Engineer: A tyrosine flanked by basic side chains marks this site on the target, an excisionase family DNA-binding protein from Bacteria candidate phyla. The design is a 72-residue minibinder.

Target: MATAKPHKVLAAGDVAKLLGVSYQYIDKLAQEGKLPFQQTSSGRIFLEEDVMAFKRKRDQKAKRDPRIKLRRRAKQG

Starting binder: QQNYSPEEVEDVADDILNGKLSRAKVREEKRLFDTIVNGFLAMARSDGLPELIAMAEARRAEVDAVVARKLQ

Folding the sequences together gives this model.
């Protein structure tokens, strides 16, 4: 039933860096069930495959959302 | 030094603006939104990104107005 394959796990801070978002937002996504996690004594851990699936969905939405595309065009620091 | 994204600003703003939250949840989401949008603004101002500054300030104004009405 559950996959037995060893998969890379990420802490919330690693997920935040990978997605380019705050860790507070990672907490929100986890609480809302939008990003699957497993609770440990040291915090939430996430499967890399679940994070990458979320990233793919977000990146596709960003291509179509005018509010988000502005950052990509203006991002020059 | 955290990253912040326009996606998270918009997502948290939308949750507050959609009007489905209890008053207690609105207070909770407002605190989260303030943390995120102010962090985002600090980053956008430091990087000199006027379109992102304008987007975030507009969302903050809209959220502040809606929250004031919901929590009167």
């Amino acid at each position: 039933m559950a996959t037995a394959k060893p998969h890379k796990v990420l802490a919330a801070g690693d997920v935040a860096k990978l997605l380019g978002v705050s860790y507070q937002y990672i907490d929100k996504l986890a609480q809302e069930g939008k990003l699957p996690f497993q609770q440990t004594s040291s915090g939430r851990i996430f499967l890399e495959e679940d994070v990458m699936a979320f990233k793919r969905k977000r990146d596709q939405k960003a291509k179509r959302d005018p509010r988000i595309k502005l950052r990509r065009r203006a991002k020059q620091g | 030094q955290q990253n912040y994204s326009p996606e998270e600003v918009e997502d948290v703003a939308d949750d507050i603006l959609n009007g489905k939250l209890s008053r207690a949840k609105v207070r909770e989401e407002k605190r989260l939104f303030d943390t995120i949008v102010n962090g985002f603004l600090a980053m956008a101002r430091s990087d000199g990104l006027p379109e992102l500054i304008a987007m975030a300030e507009a969302r903050r104004a809209e959220v502040d107005a809606v929250v004031a009405r919901k929590l009167q």

Analyst: That is the target's Y25, which meets E8, D11 and V12 on the binder's first helix. All structures and outcomes here come from computation, not experiment. Each candidate is compared with the reference, the best design so far.

Engineer: Take N3F with E10W. The binder's N3 lies against target G20 and V21 and shares a backbone hydrogen bond with S22, while binder E10 forms a salt bridge with target R67. Is this candidate tighter or looser?

Analyst: Far looser, by prediction. No reliable pose emerges, and neither replacement can be singled out as the cause.

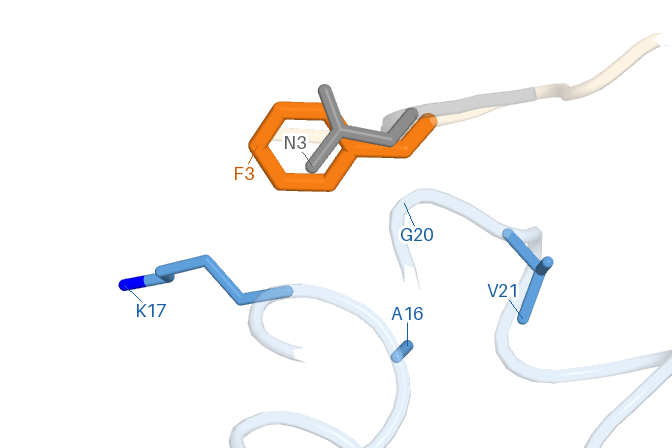
N3F beside target G20 and V21, with the old side chain gray, the new one orange and target residues blue. The close-ups each come from a single predicted structure, whose polar contacts are dashed; the text counts only contacts that most of the models share.

Engineer: The binder's L52, in helix 3, rests on target R71. Does L52D impair binding?

Analyst: No, predicted binding improves, and this becomes the reference. D52 forms a salt bridge with R71. Pairing with the arginine's charge probably outweighs the losses elsewhere, including the bridge from binder E7 to target R72.

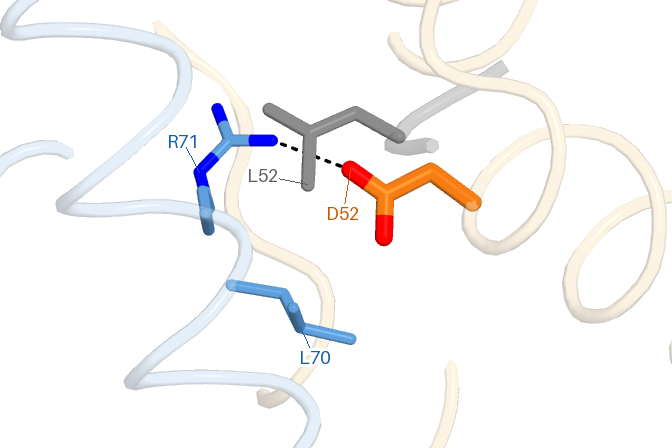
L52D beside target L70 and R71.

Engineer: S5, in the binder's opening loop, only grazes target G20, V21 and R71. Would S5P give a stronger or weaker binder?

Analyst: Much weaker in the prediction, with no dependable pose. Those faint contacts hardly explain it. Proline restricts the backbone and removes an amide hydrogen, which may distort the loop.

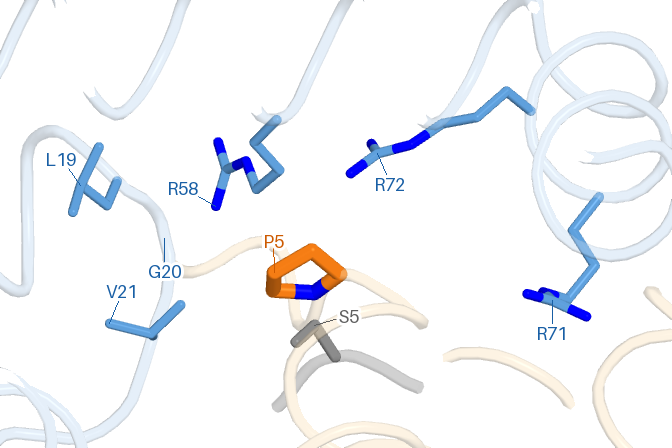
S5P near target G20, V21 and R71.

Engineer: Binder E8 lies against target V21 and Y25 and hydrogen-bonds to both the backbone and side chain of S22. What happens to binding with E8Q?

Analyst: It is predicted to fall sharply, and the binder's placement becomes uncertain. Glutamine is nearly the same size, so S22 probably needs the charged carboxylate with its paired acceptor oxygens.

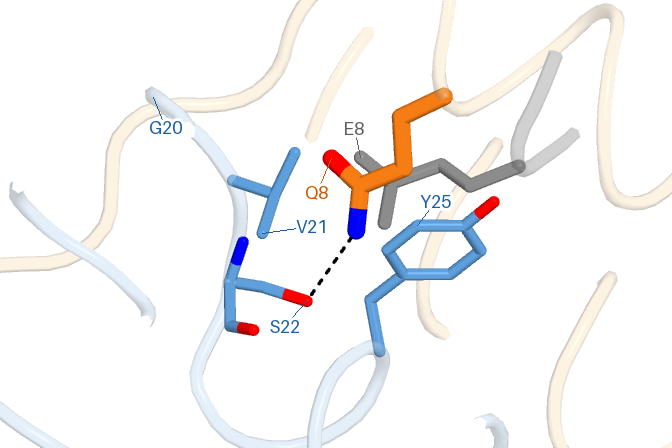
E8Q beside target V21, S22 and Y25.

Engineer: Binder V12 touches target Y25 and K28, while binder L17 has no lasting contact. Do V12I and L17K together make it bind better?

Analyst: Yes, computed binding goes up, and both are carried forward. I12 keeps the same partners, and the new lysine sits near target R67, a like charge. Binder N3 regains target V21 and binder D14 gains a bridge to R67, though binder T35 leaves target Q24. Isoleucine may fill the space better, but neither replacement is tested alone.

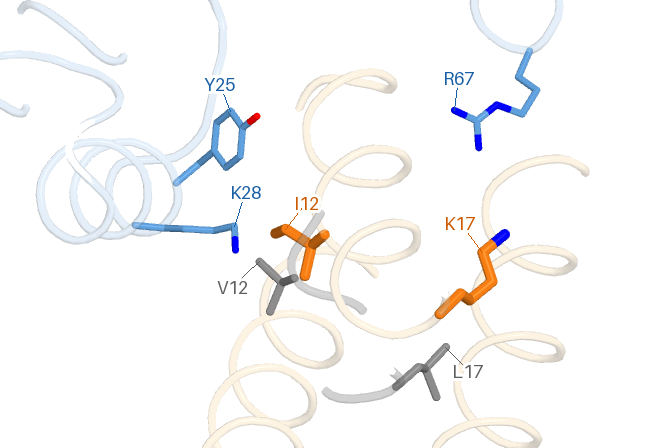
V12I and L17K with target Y25, K28 and R67.

Engineer: Binder D11 leans on target Y25 and hydrogen-bonds to it. Is D11W tighter or looser than the reference?

Analyst: Far looser, as modelled, without a trustworthy pose. Tryptophan cannot accept a hydrogen bond as aspartate does, and its bulk may crowd the tyrosine.

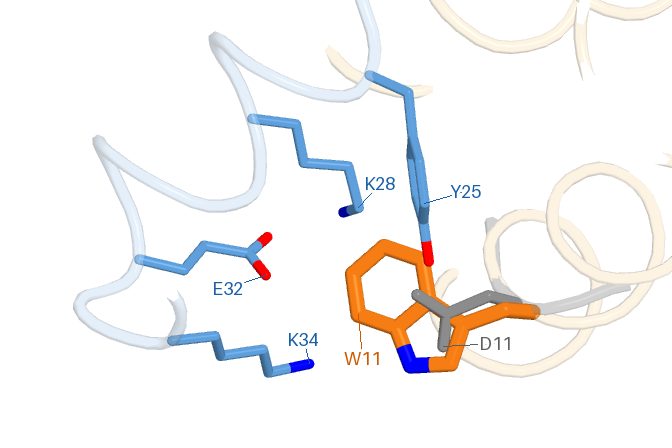
D11W laid onto the earlier design's pose, near target Y25, K28 and E32.

Engineer: Return to binder E8, the hydrogen-bond partner of target S22. Does E8L impair binding?

Analyst: Yes, predicted binding is severely impaired, and no clear arrangement appears. Leucine offers a nonpolar surface to target V21 and Y25 but would presumably leave S22 unsatisfied.

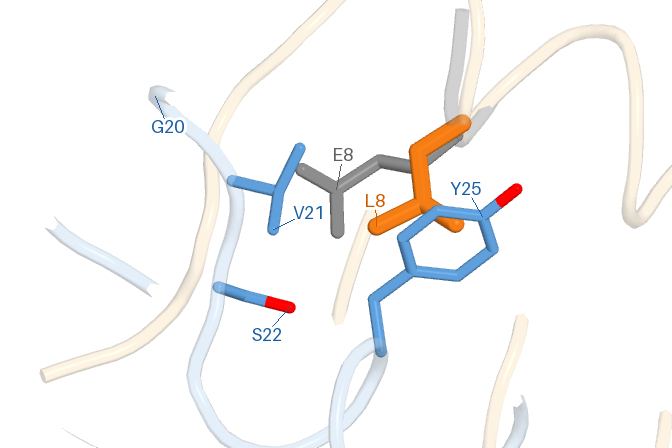
E8L overlaid on the earlier design's pose, with target V21, S22 and Y25.

Engineer: Binder Q2 sits against target S22 and Y23, hydrogen-bonding to the Y23 backbone and to Q24. Would you call Q2D stronger or weaker?

Analyst: Much weaker, by prediction. D2 holds no stable contact. Binder E7 gains a bridge to target R58, but binder D52 loses its bridge to R71, and E10 its packing against R67. Aspartate is shorter and its side chain cannot donate hydrogen bonds, which likely frees this end of the binder.

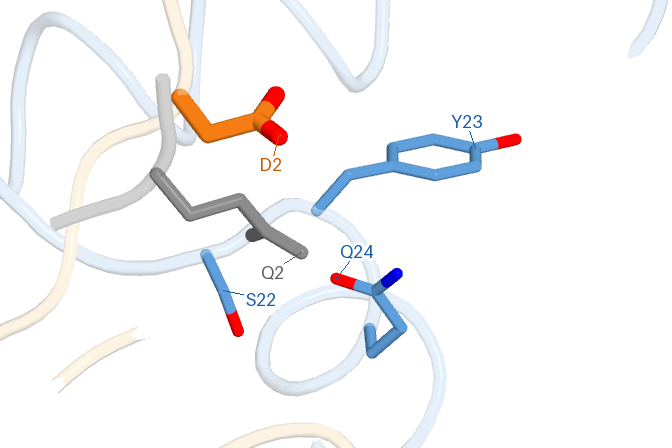
Q2D beside target S22, Y23 and Q24.

Engineer: What happens with E8Y, replacing the glutamate that lies between target V21, S22 and Y25?

Analyst: Binding is expected to drop steeply, with no convincing pose. The ring is probably too large, and its hydroxyl a poor substitute for a carboxylate.

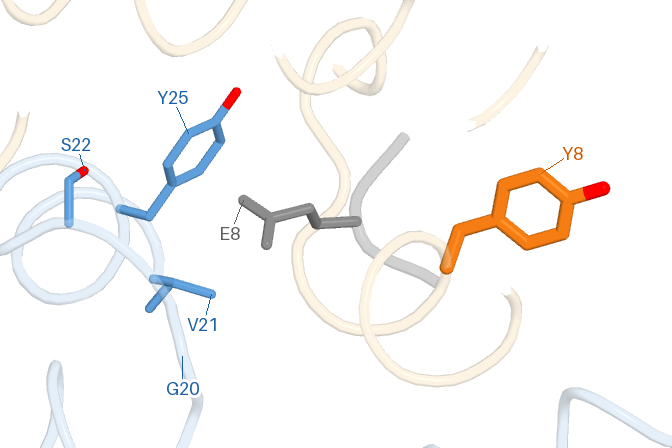
E8Y with target V21, S22 and Y25.

Engineer: Binder I12 rests against target Y25 and K28. Does I12Y make it bind better?

Analyst: No, it is predicted to bind worse. Y12 keeps both partners and adds a hydrogen bond to the backbone of target Q24. However, binder E7 loses its packing against target R58 and I68, as does binder E10 against R67. The larger ring may shift the helix, costing more than the new bond returns.

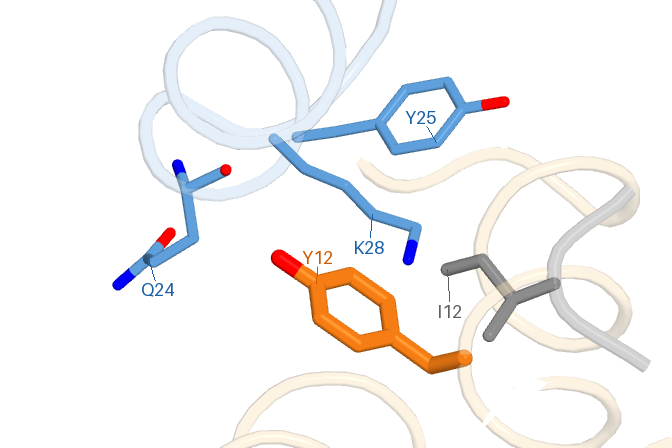
I12Y beside target Q24, Y25 and K28.

Engineer: Binder D52 lies against target R71 and pairs with its charge. Is the reversal, D52L, tighter or looser?

Analyst: Far looser in the computation. Leucine merely brushes target L70 and R71, which supports the idea that the salt bridge is what matters here.

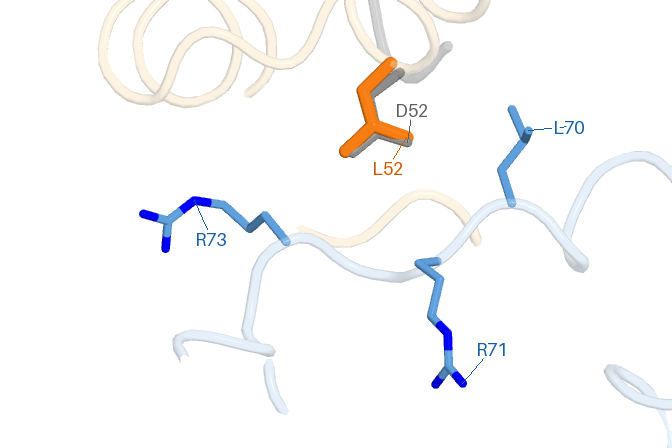
D52L near target L70, R71 and R73.

Engineer: Binder E7 lies along target R58 and I68. Does E7D impair binding?

Analyst: Yes, modelled binding is impaired. D7 only skims target R58, I68 and R71, and binder E10 loses its bridge to R67. The charge is unchanged, so glutamate's extra reach seems to be what counts.

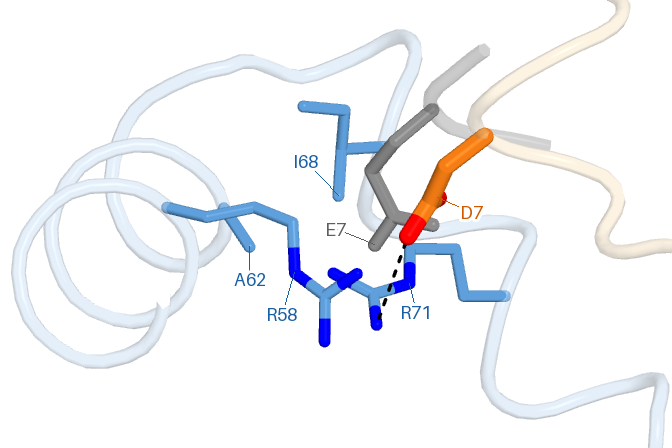
E7D with target R58, A62, I68 and R71.

Engineer: E8K replaces the binder's acid at target S22 with a base. Stronger or weaker?

Analyst: Much weaker by prediction, with no settled pose. Lysine's amine donates hydrogen bonds where S22 apparently needs an acceptor, consistent with the other replacements at this position.

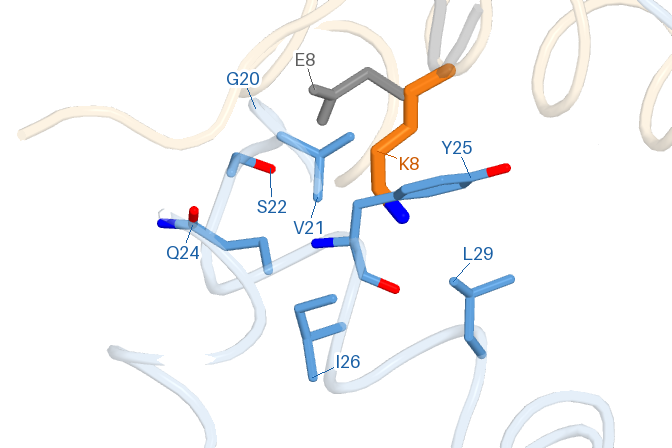
E8K placed on the earlier design's pose, near target V21, S22 and Y25.

Engineer: Binder E29, in helix 2, bridges to target K28 but sits near the like-charged target E32. Binder E51 scarcely reaches target K69. What happens with E29K plus E51I?

Analyst: Predicted binding falls a long way, and the complex has no reliable geometry. Facing K28 with another lysine is a plausible cause, but E51I could contribute.

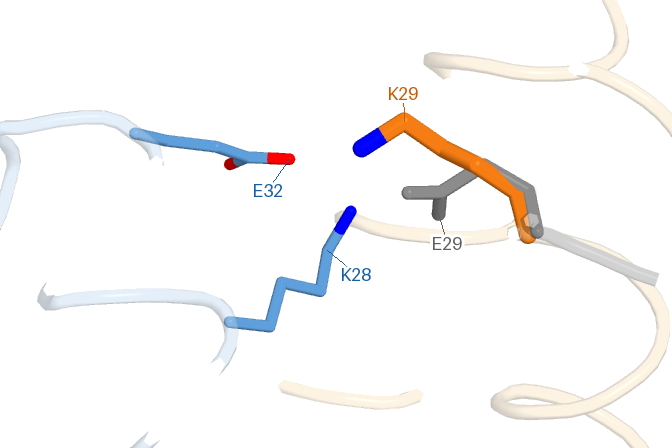
E29K laid onto the earlier design's pose, beside target K28 and E32.

Engineer: In the reference, I36 on the binder's second helix touches target Q24 and Y25. Does I36R improve binding?

Analyst: No, it is expected to bind far worse, and its contacts cannot be assigned with confidence. A long, charged side chain may disrupt the packing beside Y25 or between the binder's own helices.

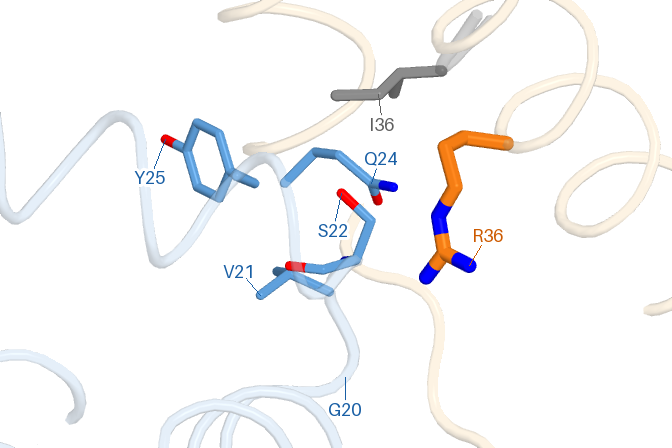
I36R near target S22, Q24 and Y25.

Engineer: E29V with E51S also replaces the binder's bridge partner for target K28 and its faint contact with K69. Tighter or looser?

Analyst: Far looser, as predicted here, again without a credible pose. Valine is neutral, so repulsion from K28 cannot explain both candidates. Losing the bridge could, but both also remove E51, so the cause stays open.

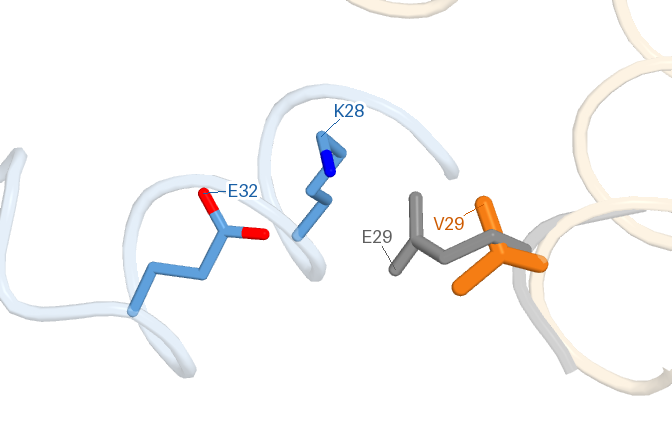
E29V overlaid on the earlier design's pose, with target K28 and E32.

Engineer: Binder E10 lies against target R67 and I68 and forms a salt bridge with R67. Does E10I impair binding?

Analyst: No, it improves predicted binding and becomes the reference. I10 gives up the bridge but still touches both residues. Binder E51 now meets target K69, while binder I36 leaves Q24. Isoleucine probably suits I68 and the hydrocarbon stem of R67, whose charge remains paired with binder D14.

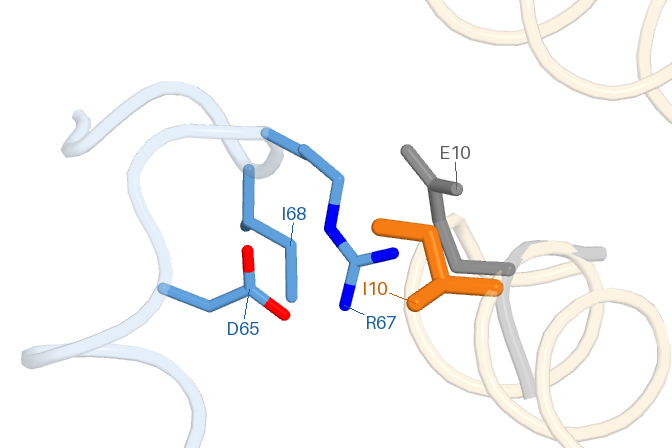
E10I beside target D65, R67 and I68.

Engineer: Which design is best overall?

Analyst: That one, carrying E10I, V12I, L17K and L52D. It is predicted to bind far better than the start, and its interface is modelled with confidence.

Final binder: QQNYSPEEVIDIADDIKNGKLSRAKVREEKRLFDTIVNGFLAMARSDGLPEDIAMAEARRAEVDAVVARKLQ

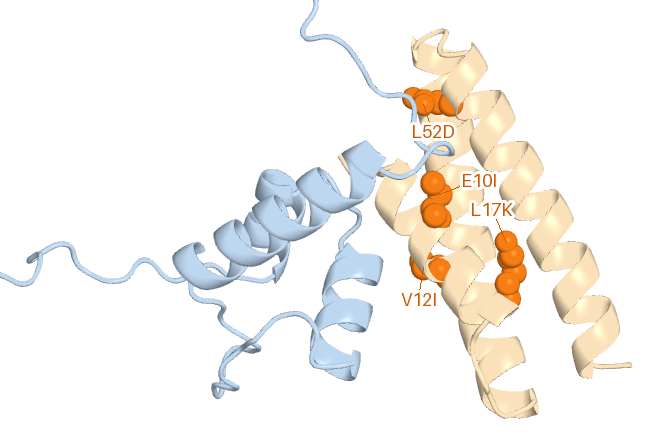
The final complex, with the target pale blue, the binder pale orange and side chains that differ from the start as orange spheres.

Engineer: What does this target want from a binder?

Analyst: The predictions favor precise polar contacts along the target's S22 to Y25 stretch, supplied by glutamine at binder position 2, glutamate at 8 and aspartate at 11. They favor acids facing the target's basic residues, with aspartate at 52 for R71 and the full length of glutamate at 7 for R58 and I68. Glutamate at 29 probably belongs opposite K28, though that evidence comes from paired replacements.

Medium-sized nonpolar side chains suit the packing positions: isoleucine at binder positions 10 and 36, and probably at 12. Position 10 suggests that a salt bridge can be traded for packing when another acid covers the charge.

The predictions argue against proline at binder position 5, large aromatics at 11 or 12, arginine at 36, shortening to aspartate at 2 or 7, and giving up the carboxylate at 8, even for glutamine.